# A nanobody against a sea anemone phospholipase A2

The surface our nanobody covers is largely hydrophobic: aromatic and aliphatic side chains from helices and loops, bordered by a glycine-rich loop with exposed backbone. It belongs to the phospholipase A2 called A2-actitoxin-Cgg2a. Every structure and outcome here is a computational prediction, with no assay behind it.

Target: GVWQFAYMIAKYTGRNPLDYWGYGCWCGLGGKGNPVDAVDRCCYVHDVCYNSITQGPRPTCSRIAPYHKNYYFTGKKCSTGWLTSKCGRAICACDIAAVKCFRRNHFNKKYRLYKKNIC

Starting nanobody: QVQLQESGGGLVQAGGSLRLSCKASGIIFSLYFMTWYRQAPGKERELVALISPGGFAFTVDSVKGRFTISRDNVQNTVYLEMNNLKPEDTAVYYCNAYNKVTREAYWGQGTQVTVSS

Co-folded model of the target and the binder:
Amino acid sequence: GVWQFAYMIAKYTGRNPLDYWGYGCWCGLGGKGNPVDAVDRCCYVHDVCYNSITQGPRPTCSRIAPYHKNYYFTGKKCSTGWLTSKCGRAICACDIAAVKCFRRNHFNKKYRLYKKNIC
Amino acid sequence: QVQLQESGGGLVQAGGSLRLSCKASGIIFSLYFMTWYRQAPGKERELVALISPGGFAFTVDSVKGRFTISRDNVQNTVYLEMNNLKPEDTAVYYCNAYNKVTREAYWGQGTQVTVSS
């Protein structure tokens, strides 16, 4: 869910998670056009990841589950076991991949609250 | 018809407090990310605070510790409690509702907050 993803962002990047709300064309708000940089490409890939687990005839997750479904993780690894669900683990994998991507790429302040009409 | 109606703005002295409200109608409120933005004269609109459908709250660093966002899904209302107000907080404050699944977005008309020294 949103709070697990936000916690990962804060923990592994040191950045306020709201810095990503509306960054570029794909982060938080938006969802069209060409990504403006590598961080925005992280968000594009993350959106594709959520779509891959929520779309199709027998989706792993409901369409809203990425925003409220709980999962657990330790360090850089999603928890497994009888307390975890297939959907929760799938969302966790998407979120961890995005956070690793954020950490290795430069955050450009000029793309915060980017004008979506340019996308 | 979707309507977002802000209230609670006004004139307050520095160090004072205000509570903004934004009442929503015409949406399934519990499915929406709710956000407060503000726009000072001659400046671009900026994000202030966000609260997720599940009630997880965020604030920008410039208002951290002073502003608190909350939501009441029974009353279909989002709040912004603003404490220790500064002249730099003077702006029109806008409520926004966003459904990340459908990409539907709605805006209120704004409420003026003026902080005098």
């Amino acid at each position: 869910g949103v709070w697990q993803f936000a916690y990962m962002i804060a923990k592994y990047t040191g950045r306020n998670p709201l810095d990503y709300w509306g960054y570029g064309c794909w982060c938080g708000l938006g969802g069209k056009g060409n990504p403006v940089d590598a961080v925005d490409r992280c968000c594009y890939v993350h959106d594709v990841c959520y779509n891959s687990i929520t779309q199709g005839p027998r989706p792993t997750c409901s369409r809203i589950a990425p925003y409220h479904k709980n999962y657990y993780f330790t360090g850089k690894k999603c928890s497994t076991g009888w307390l975890t669900s297939k959907c929760g683990r799938a969302i966790c994998a998407c979120d961890i991949a995005a956070v690793k991507c954020f950490r290795r790429n430069h955050f450009n302040k000029k793309y915060r609250l980017y004008k979506k009409n340019i996308c | 018809q979707v309507q977002l109606q802000e209230s609670g703005g006004g004139l307050v002295q520095a160090g004072g407090s205000l509570r903004l409200s934004c009442k929503a109608s015409g949406i399934i409120f519990s499915l929406y990310f709710m956000t407060w933005y503000r726009q000072a004269p001659g400046k671009e609109r900026e994000l202030v605070a966000l609260i997720s459908p599940g009630g997880f709250a965020f604030t920008v660093d410039s208002v951290k510790g002073r502003f608190t966002i909350s939501r009441d899904n029974v009353q279909n209302t989002v709040y912004l409690e603003m404490n220790n107000l500064k002249p730099e907080d003077t702006a029109v404050y806008y409520c926004n509702a966003y459904n990340k699944v459908t990409r539907e977005a709605y805006w209120g008309q704004g409420t003026q907050v003026t902080v005098s020294s």

Numbering runs sequentially along each chain, without an antibody scheme. Each variant is built on the best design so far, which we call the reference, and compared with it.

## Y to R at position 98, V to E at position 101

Both edits fall in the binder's CDR3. Y98 rests on the target's W21 and L29, while V101 touches R63 and I64 and hydrogen-bonds to R63 through its backbone.

Predicted affinity decreases sharply, and no reliable pose emerges. Putting charges at two hydrophobic contacts probably costs too much, so the starting design stays.

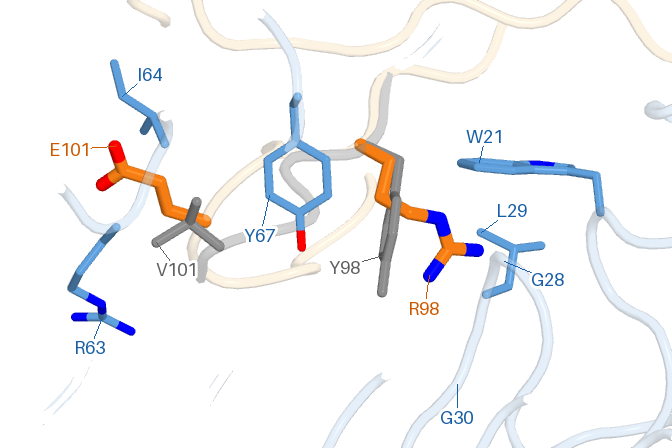
Y to R at position 98 and V to E at position 101, overlaid on the reference pose near target W21, L29, R63 and I64, with old side chains gray, new ones orange and target residues blue. Here and below, any dashes link polar atoms that lie close in one sampled model; the text counts only contacts that most of the models share.

## T to L at position 35, F to W at positions 56 and 58, Y to R at position 98

The binder's T35, in CDR1, grazes target W21. In CDR2, F56 meets W3, and F58 covers V2, A6, P17 and L18. Y98 lies against W21 and L29.

This variant ranks far lower and has no dependable pose. R98 is again a suspect, though the bulkier rings could also crowd the interface.

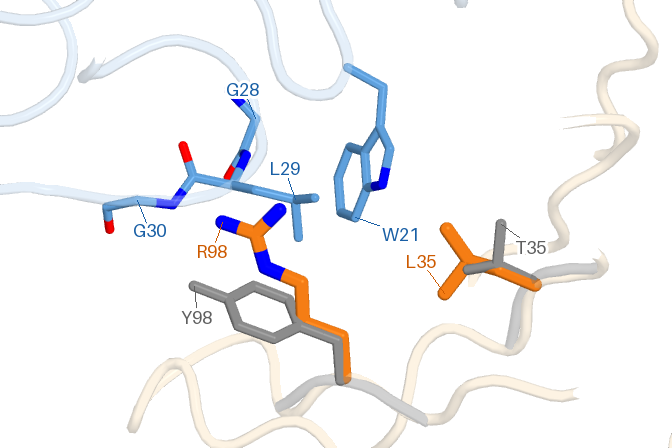
Y to R at position 98 and T to L at position 35, overlaid on the reference pose beside target W21 and L29.

## T to N at position 35, F to Y at position 56

The binder's T35 only brushes target W21, and F56 leans on W3. Both replacements are more polar.

Predicted binding is much weaker. The nanobody docks differently, with N35 hydrogen-bonding to target Y44 and Y56 against N34. The added polar groups may suit the original hydrophobic patch poorly.

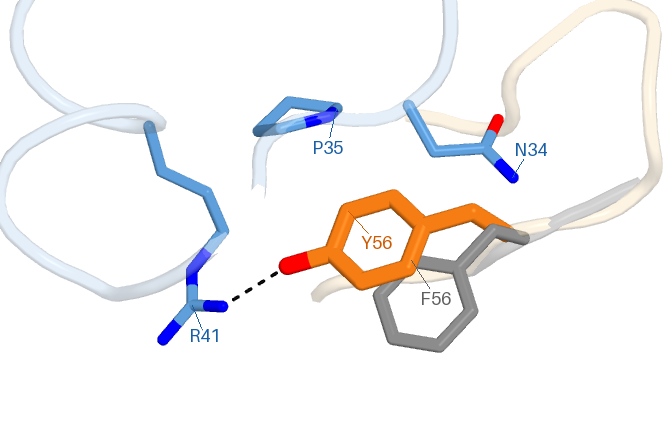
F to Y at position 56 near target N34, P35 and R41, with the old binder overlaid on the new pose.

## F to L at position 33, F to R at position 58

In CDR1, the binder's F33 spans the target's V2, W21 and Y67. F58 sits over V2, A6, P17 and L18.

The pair is computed to be highly unfavorable, leaving the pose uncertain. Arginine seems a poor match for that nonpolar patch, although the loss of the ring at 33 may contribute.

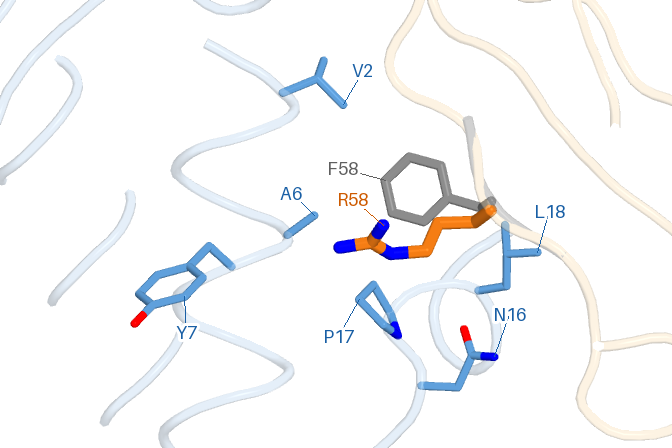
F to R at position 58, overlaid on the reference pose near target V2, A6, P17 and L18.

## F to L at position 58, K to R at position 100

The binder's F58 covers target V2, A6, P17 and L18. In CDR3, K100 touches W21, G28 and Y67 and hydrogen-bonds to the G28 backbone.

Predicted affinity increases, and both edits enter the reference. L58 keeps P17 and L18, binder F56 picks up V2 and A6, and binder L31 reaches I64. R100 retains W21, Y67 and the hydrogen bond, and adds a salt bridge to target D47. The new charge pair and the repacking could each be responsible.

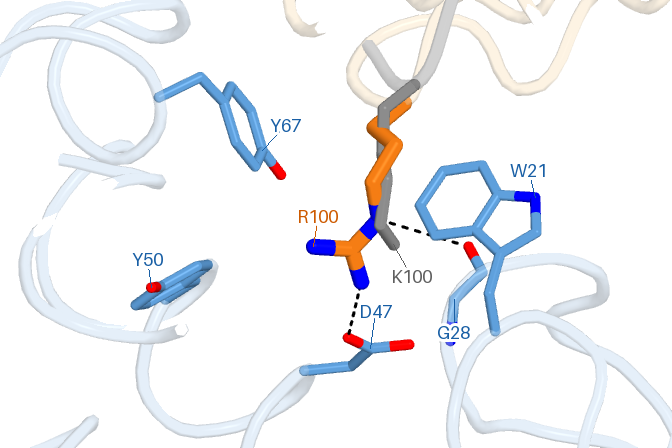
K to R at position 100, among target W21, G28, D47 and Y67.

## S to Y at position 52, G to F at position 54

In the binder's CDR2, S52 touches target V2, while G54 has no steady partner.

These edits are predicted to impair binding severely. Y52 keeps V2, F54 reaches target Y67 and H68, and binder Y37 hydrogen-bonds to W21. However, binder L31 loses I64 and F33 loses V2. The added bulk may displace CDR1, or the loop may need glycine's flexibility.

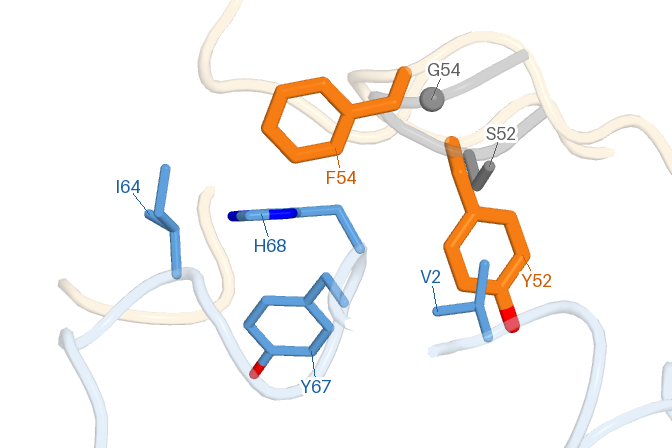
S to Y at position 52 and G to F at position 54, beside target V2, Y67 and H68.

## L to K at position 50, F to P at position 56, L to I at position 58, V to L at position 101

The binder's L50, in CDR2, lies on target L18 and W21. F56 covers V2, W3 and A6, L58 meets P17 and L18, and V101 touches R63, I64 and Y67.

Predicted affinity decreases steeply, with no trustworthy pose. A buried lysine and a backbone-restricting proline are likelier causes than the two conservative edits.

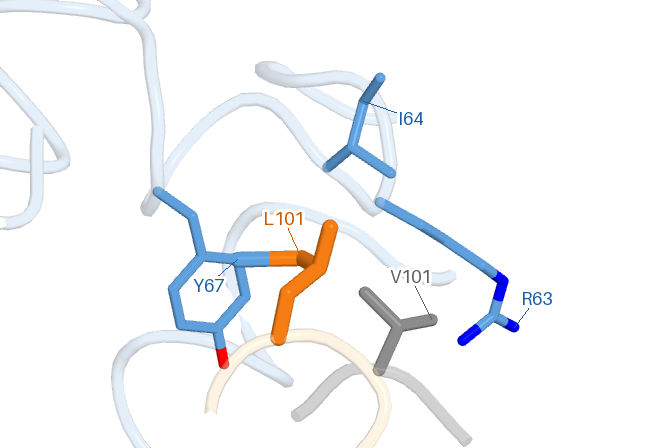
V to L at position 101, near target R63, I64 and Y67.

## L to T at position 58, R to S at position 103

The binder's L58 contacts target P17 and L18. R103, in CDR3, rests on G31, hydrogen-bonds to the G30 backbone and pairs with D47.

Predicted binding is essentially unchanged, and we keep the reference. T58 holds only L18, S103 just skims G30, and binder L31 loses I64, while V101 regains its backbone hydrogen bond to R63. The salt bridge from 103 therefore looks dispensable here.

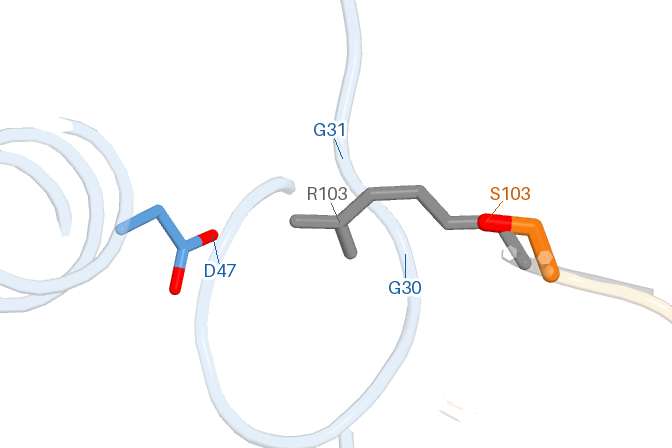
R to S at position 103, beside target G30, G31 and D47.

## L to R at position 31, F to Y at position 56, L to G at position 58, R to V at position 103

The binder's L31, in CDR1, touches target I64. F56 and L58 together cover V2, W3, A6, P17 and L18, and R103 engages G30, G31 and D47.

The variant ranks far lower, without a settled pose. Glycine removes a hydrophobic side chain just as its neighbor gains a hydroxyl, which plausibly undermines CDR2 packing.

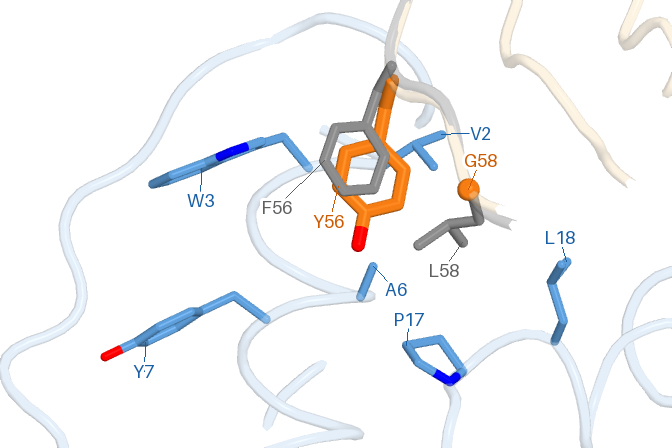
F to Y at position 56 and L to G at position 58, overlaid on the reference pose near target V2, W3, P17 and L18.

## F to Y at position 33, S to F at position 52, V to L at position 101, E to K at position 104

The binder's F33 and S52 share target V2, and F33 also meets W21 and Y67. V101 contacts R63, I64 and Y67, while E104 in CDR3 makes no lasting contact.

Predicted binding is far weaker, and the pose is unresolved. Rings at both 33 and 52 might compete for room.

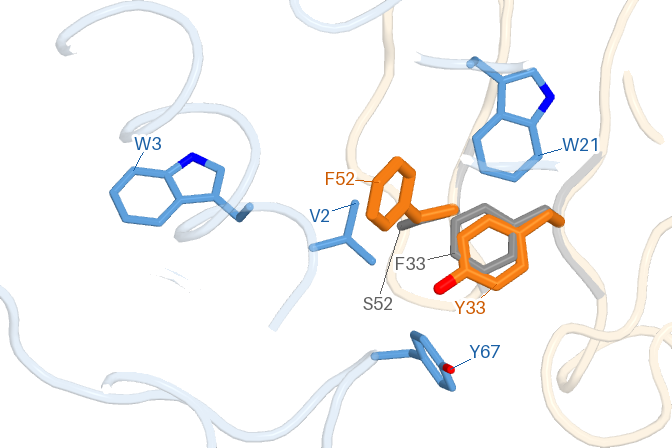
F to Y at position 33 and S to F at position 52, overlaid on the reference pose near target V2, W21 and Y67.

## S to D at position 52, F to N at position 56, R to L at position 100, R to T at position 103

The binder's S52 touches target V2, and F56 covers V2, W3 and A6. R100 contacts W21, Y67 and G28, R103 contacts G30 and G31, and both pair with D47.

The combination is computed to be strongly unfavorable and yields no credible pose. It sets polar groups against a hydrophobic helix and removes both partners of D47, and either change could be costly.

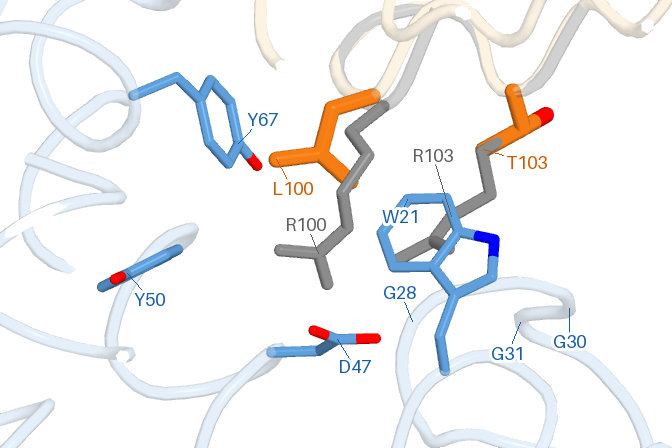
R to L at position 100 and R to T at position 103, overlaid on the reference pose near target G28, G30, D47 and Y67.

## L to I at position 50, S to Y at position 52, T to Y at position 59, V to Q at position 101

The binder's L50 meets target L18 and W21, S52 meets V2, and the T59 backbone in CDR2 hydrogen-bonds to N16. V101 sits against R63, I64 and Y67.

Predicted affinity decreases greatly. With no reliable pose, the contacts cannot tell us why.

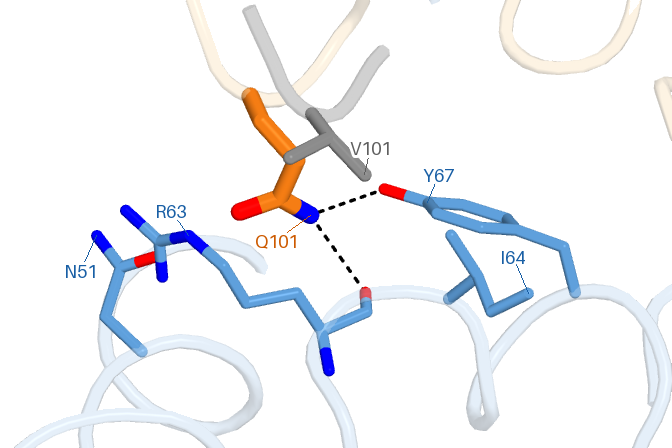
V to Q at position 101, near target R63, I64 and Y67.

## F to D at position 33, S to Y at position 52, V to F at position 101, A to E at position 105

The binder's F33 contacts target V2, W21 and Y67, S52 contacts V2, and V101 contacts R63, I64 and Y67. A105, in CDR3, has no steady partner.

These edits are predicted to improve binding, and all four pass into the reference. D33 still touches W21 and Y67 and now hydrogen-bonds to Y67. Y52 bridges V2 and Y67, F101 keeps the valine's partners, and E105 stays uninvolved. Binder T35, Y37 and P53 gain contacts with W21, L113 and Y67, respectively, though L31 loses I64 and R100 gives up G28 and D47.

Y52 appeared earlier in lower-ranking variants, both with F33. Perhaps the smaller aspartate makes room for it, but no variant isolates that effect.

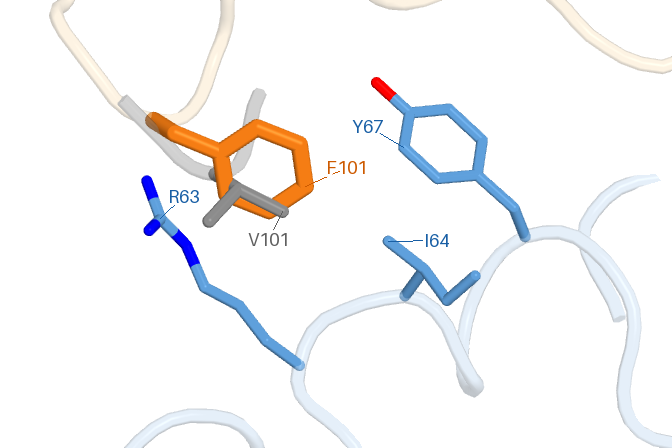
V to F at position 101, against target R63, I64 and Y67.

## D to S at position 33, R to T at position 100, F to L at position 101, R to K at position 103

The binder's D33 and R100 both hydrogen-bond to target Y67, and D33 also touches W21. F101 lies on R63, I64 and Y67, while R103 now bonds to the G31 backbone.

This variant ranks much lower, and its pose is uncertain. Three shortened side chains probably leave Y67 poorly held.

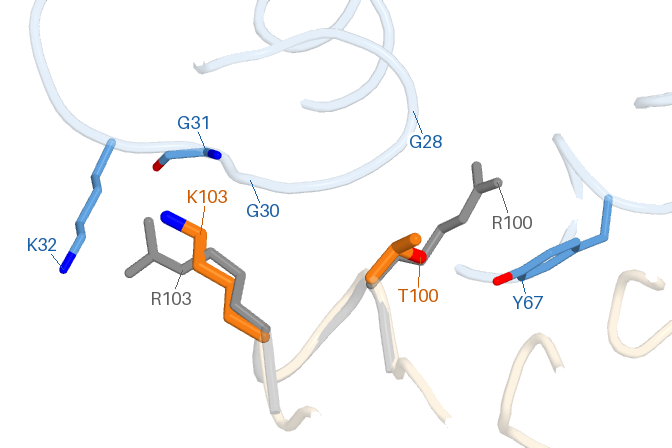
R to K at position 103 and R to T at position 100, overlaid on the reference pose near target G31 and Y67.

## Y to F at position 52, Y to L at position 98, N to D at position 99, F to E at position 101

The binder's Y52 touches target V2 and Y67. Y98 rests on W21 and L29 and hydrogen-bonds to the G30 backbone. N99 has no stable contact, and F101 covers R63, I64 and Y67.

Predicted binding is much weaker, and the nanobody shifts. F52 moves to target W3, A6 and L18, L98 moves to L18 and L113, and neither acidic residue finds a steady partner. Losing both rings may release CDR3 from its site.

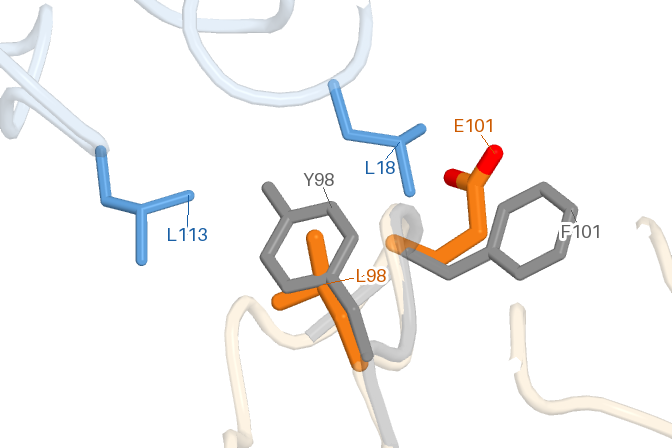
Y to L at position 98 and F to E at position 101, with target L18 and L113 and the old binder overlaid on the new pose.

## D to V at position 33, L to W at position 50, Y to S at position 98, R to V at position 100

The binder's D33 and R100 hold target Y67, L50 lies on L18 and W21, and Y98 engages W21, L29 and G30.

The edits are predicted to impair binding heavily, and no convincing pose remains. Valines cannot supply the side-chain hydrogen bonds to Y67, and packing around W21 is probably disrupted too.

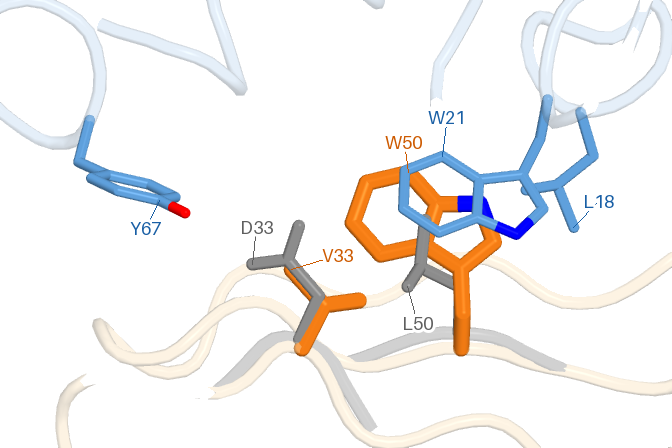
L to W at position 50 and D to V at position 33, overlaid on the reference pose near target L18, W21 and Y67.

## D to L at position 33, P to S at position 53, L to M at position 58, Y to R at position 98

The binder's D33 and P53, the latter in CDR2, both touch target Y67. L58 covers A6, P17 and L18, and Y98 meets W21, L29 and G30.

Predicted affinity decreases markedly, with no dependable pose. R98 again accompanies a large loss, though removing the D33 hydrogen bond may also matter.

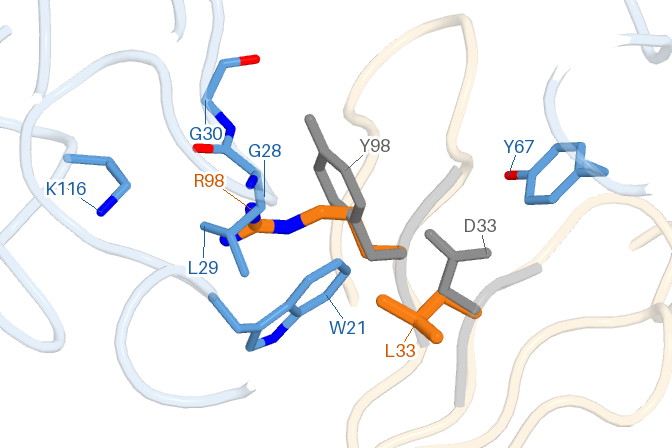
Y to R at position 98 and D to L at position 33, overlaid on the reference pose near target W21, L29 and Y67.

## What this target wants from a binder

The best design carries D33, Y52, L58, R100, F101 and E105. It ranks far higher than the start, and its interface is modelled with confidence.

Final nanobody: QVQLQESGGGLVQAGGSLRLSCKASGIIFSLYDMTWYRQAPGKERELVALIYPGGFALTVDSVKGRFTISRDNVQNTVYLEMNNLKPEDTAVYYCNAYNRFTREEYWGQGTQVTVSS

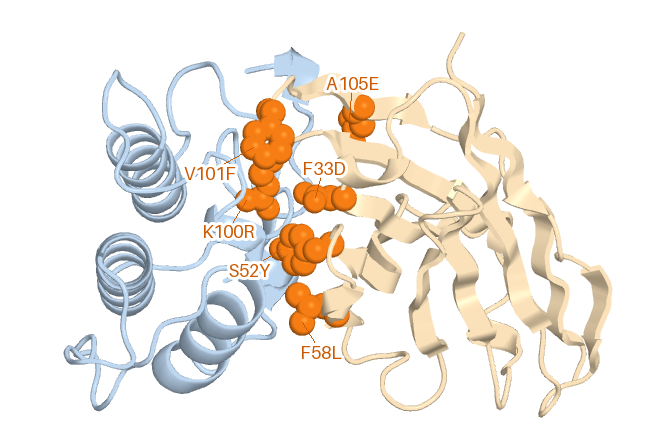
The final complex, with the target pale blue, the binder pale orange and side chains that differ from the start as orange spheres.

The predictions favor broad hydrophobic coverage. Binder L47, L50 and Y98 surround target W21, while F56 and L58 cover the stretch formed by V2, W3, A6, P17 and L18. Target Y67 suits a mixed setting, with packing from Y52, P53 and F101 and hydrogen bonds from D33 and R100. At the edges, binder T59 and D61 bond to target N16, and R103 to the glycine-rich loop. Salt bridges to D47 appear optional.

Because edits always came in groups, the warnings are inferences. The predictions favor keeping L50, F56 and Y98, a long basic residue at 100, and valine or phenylalanine at 101. They argue against unpaired charges on the hydrophobic patches, and against crowding positions 33, 52 and 54 with rings together.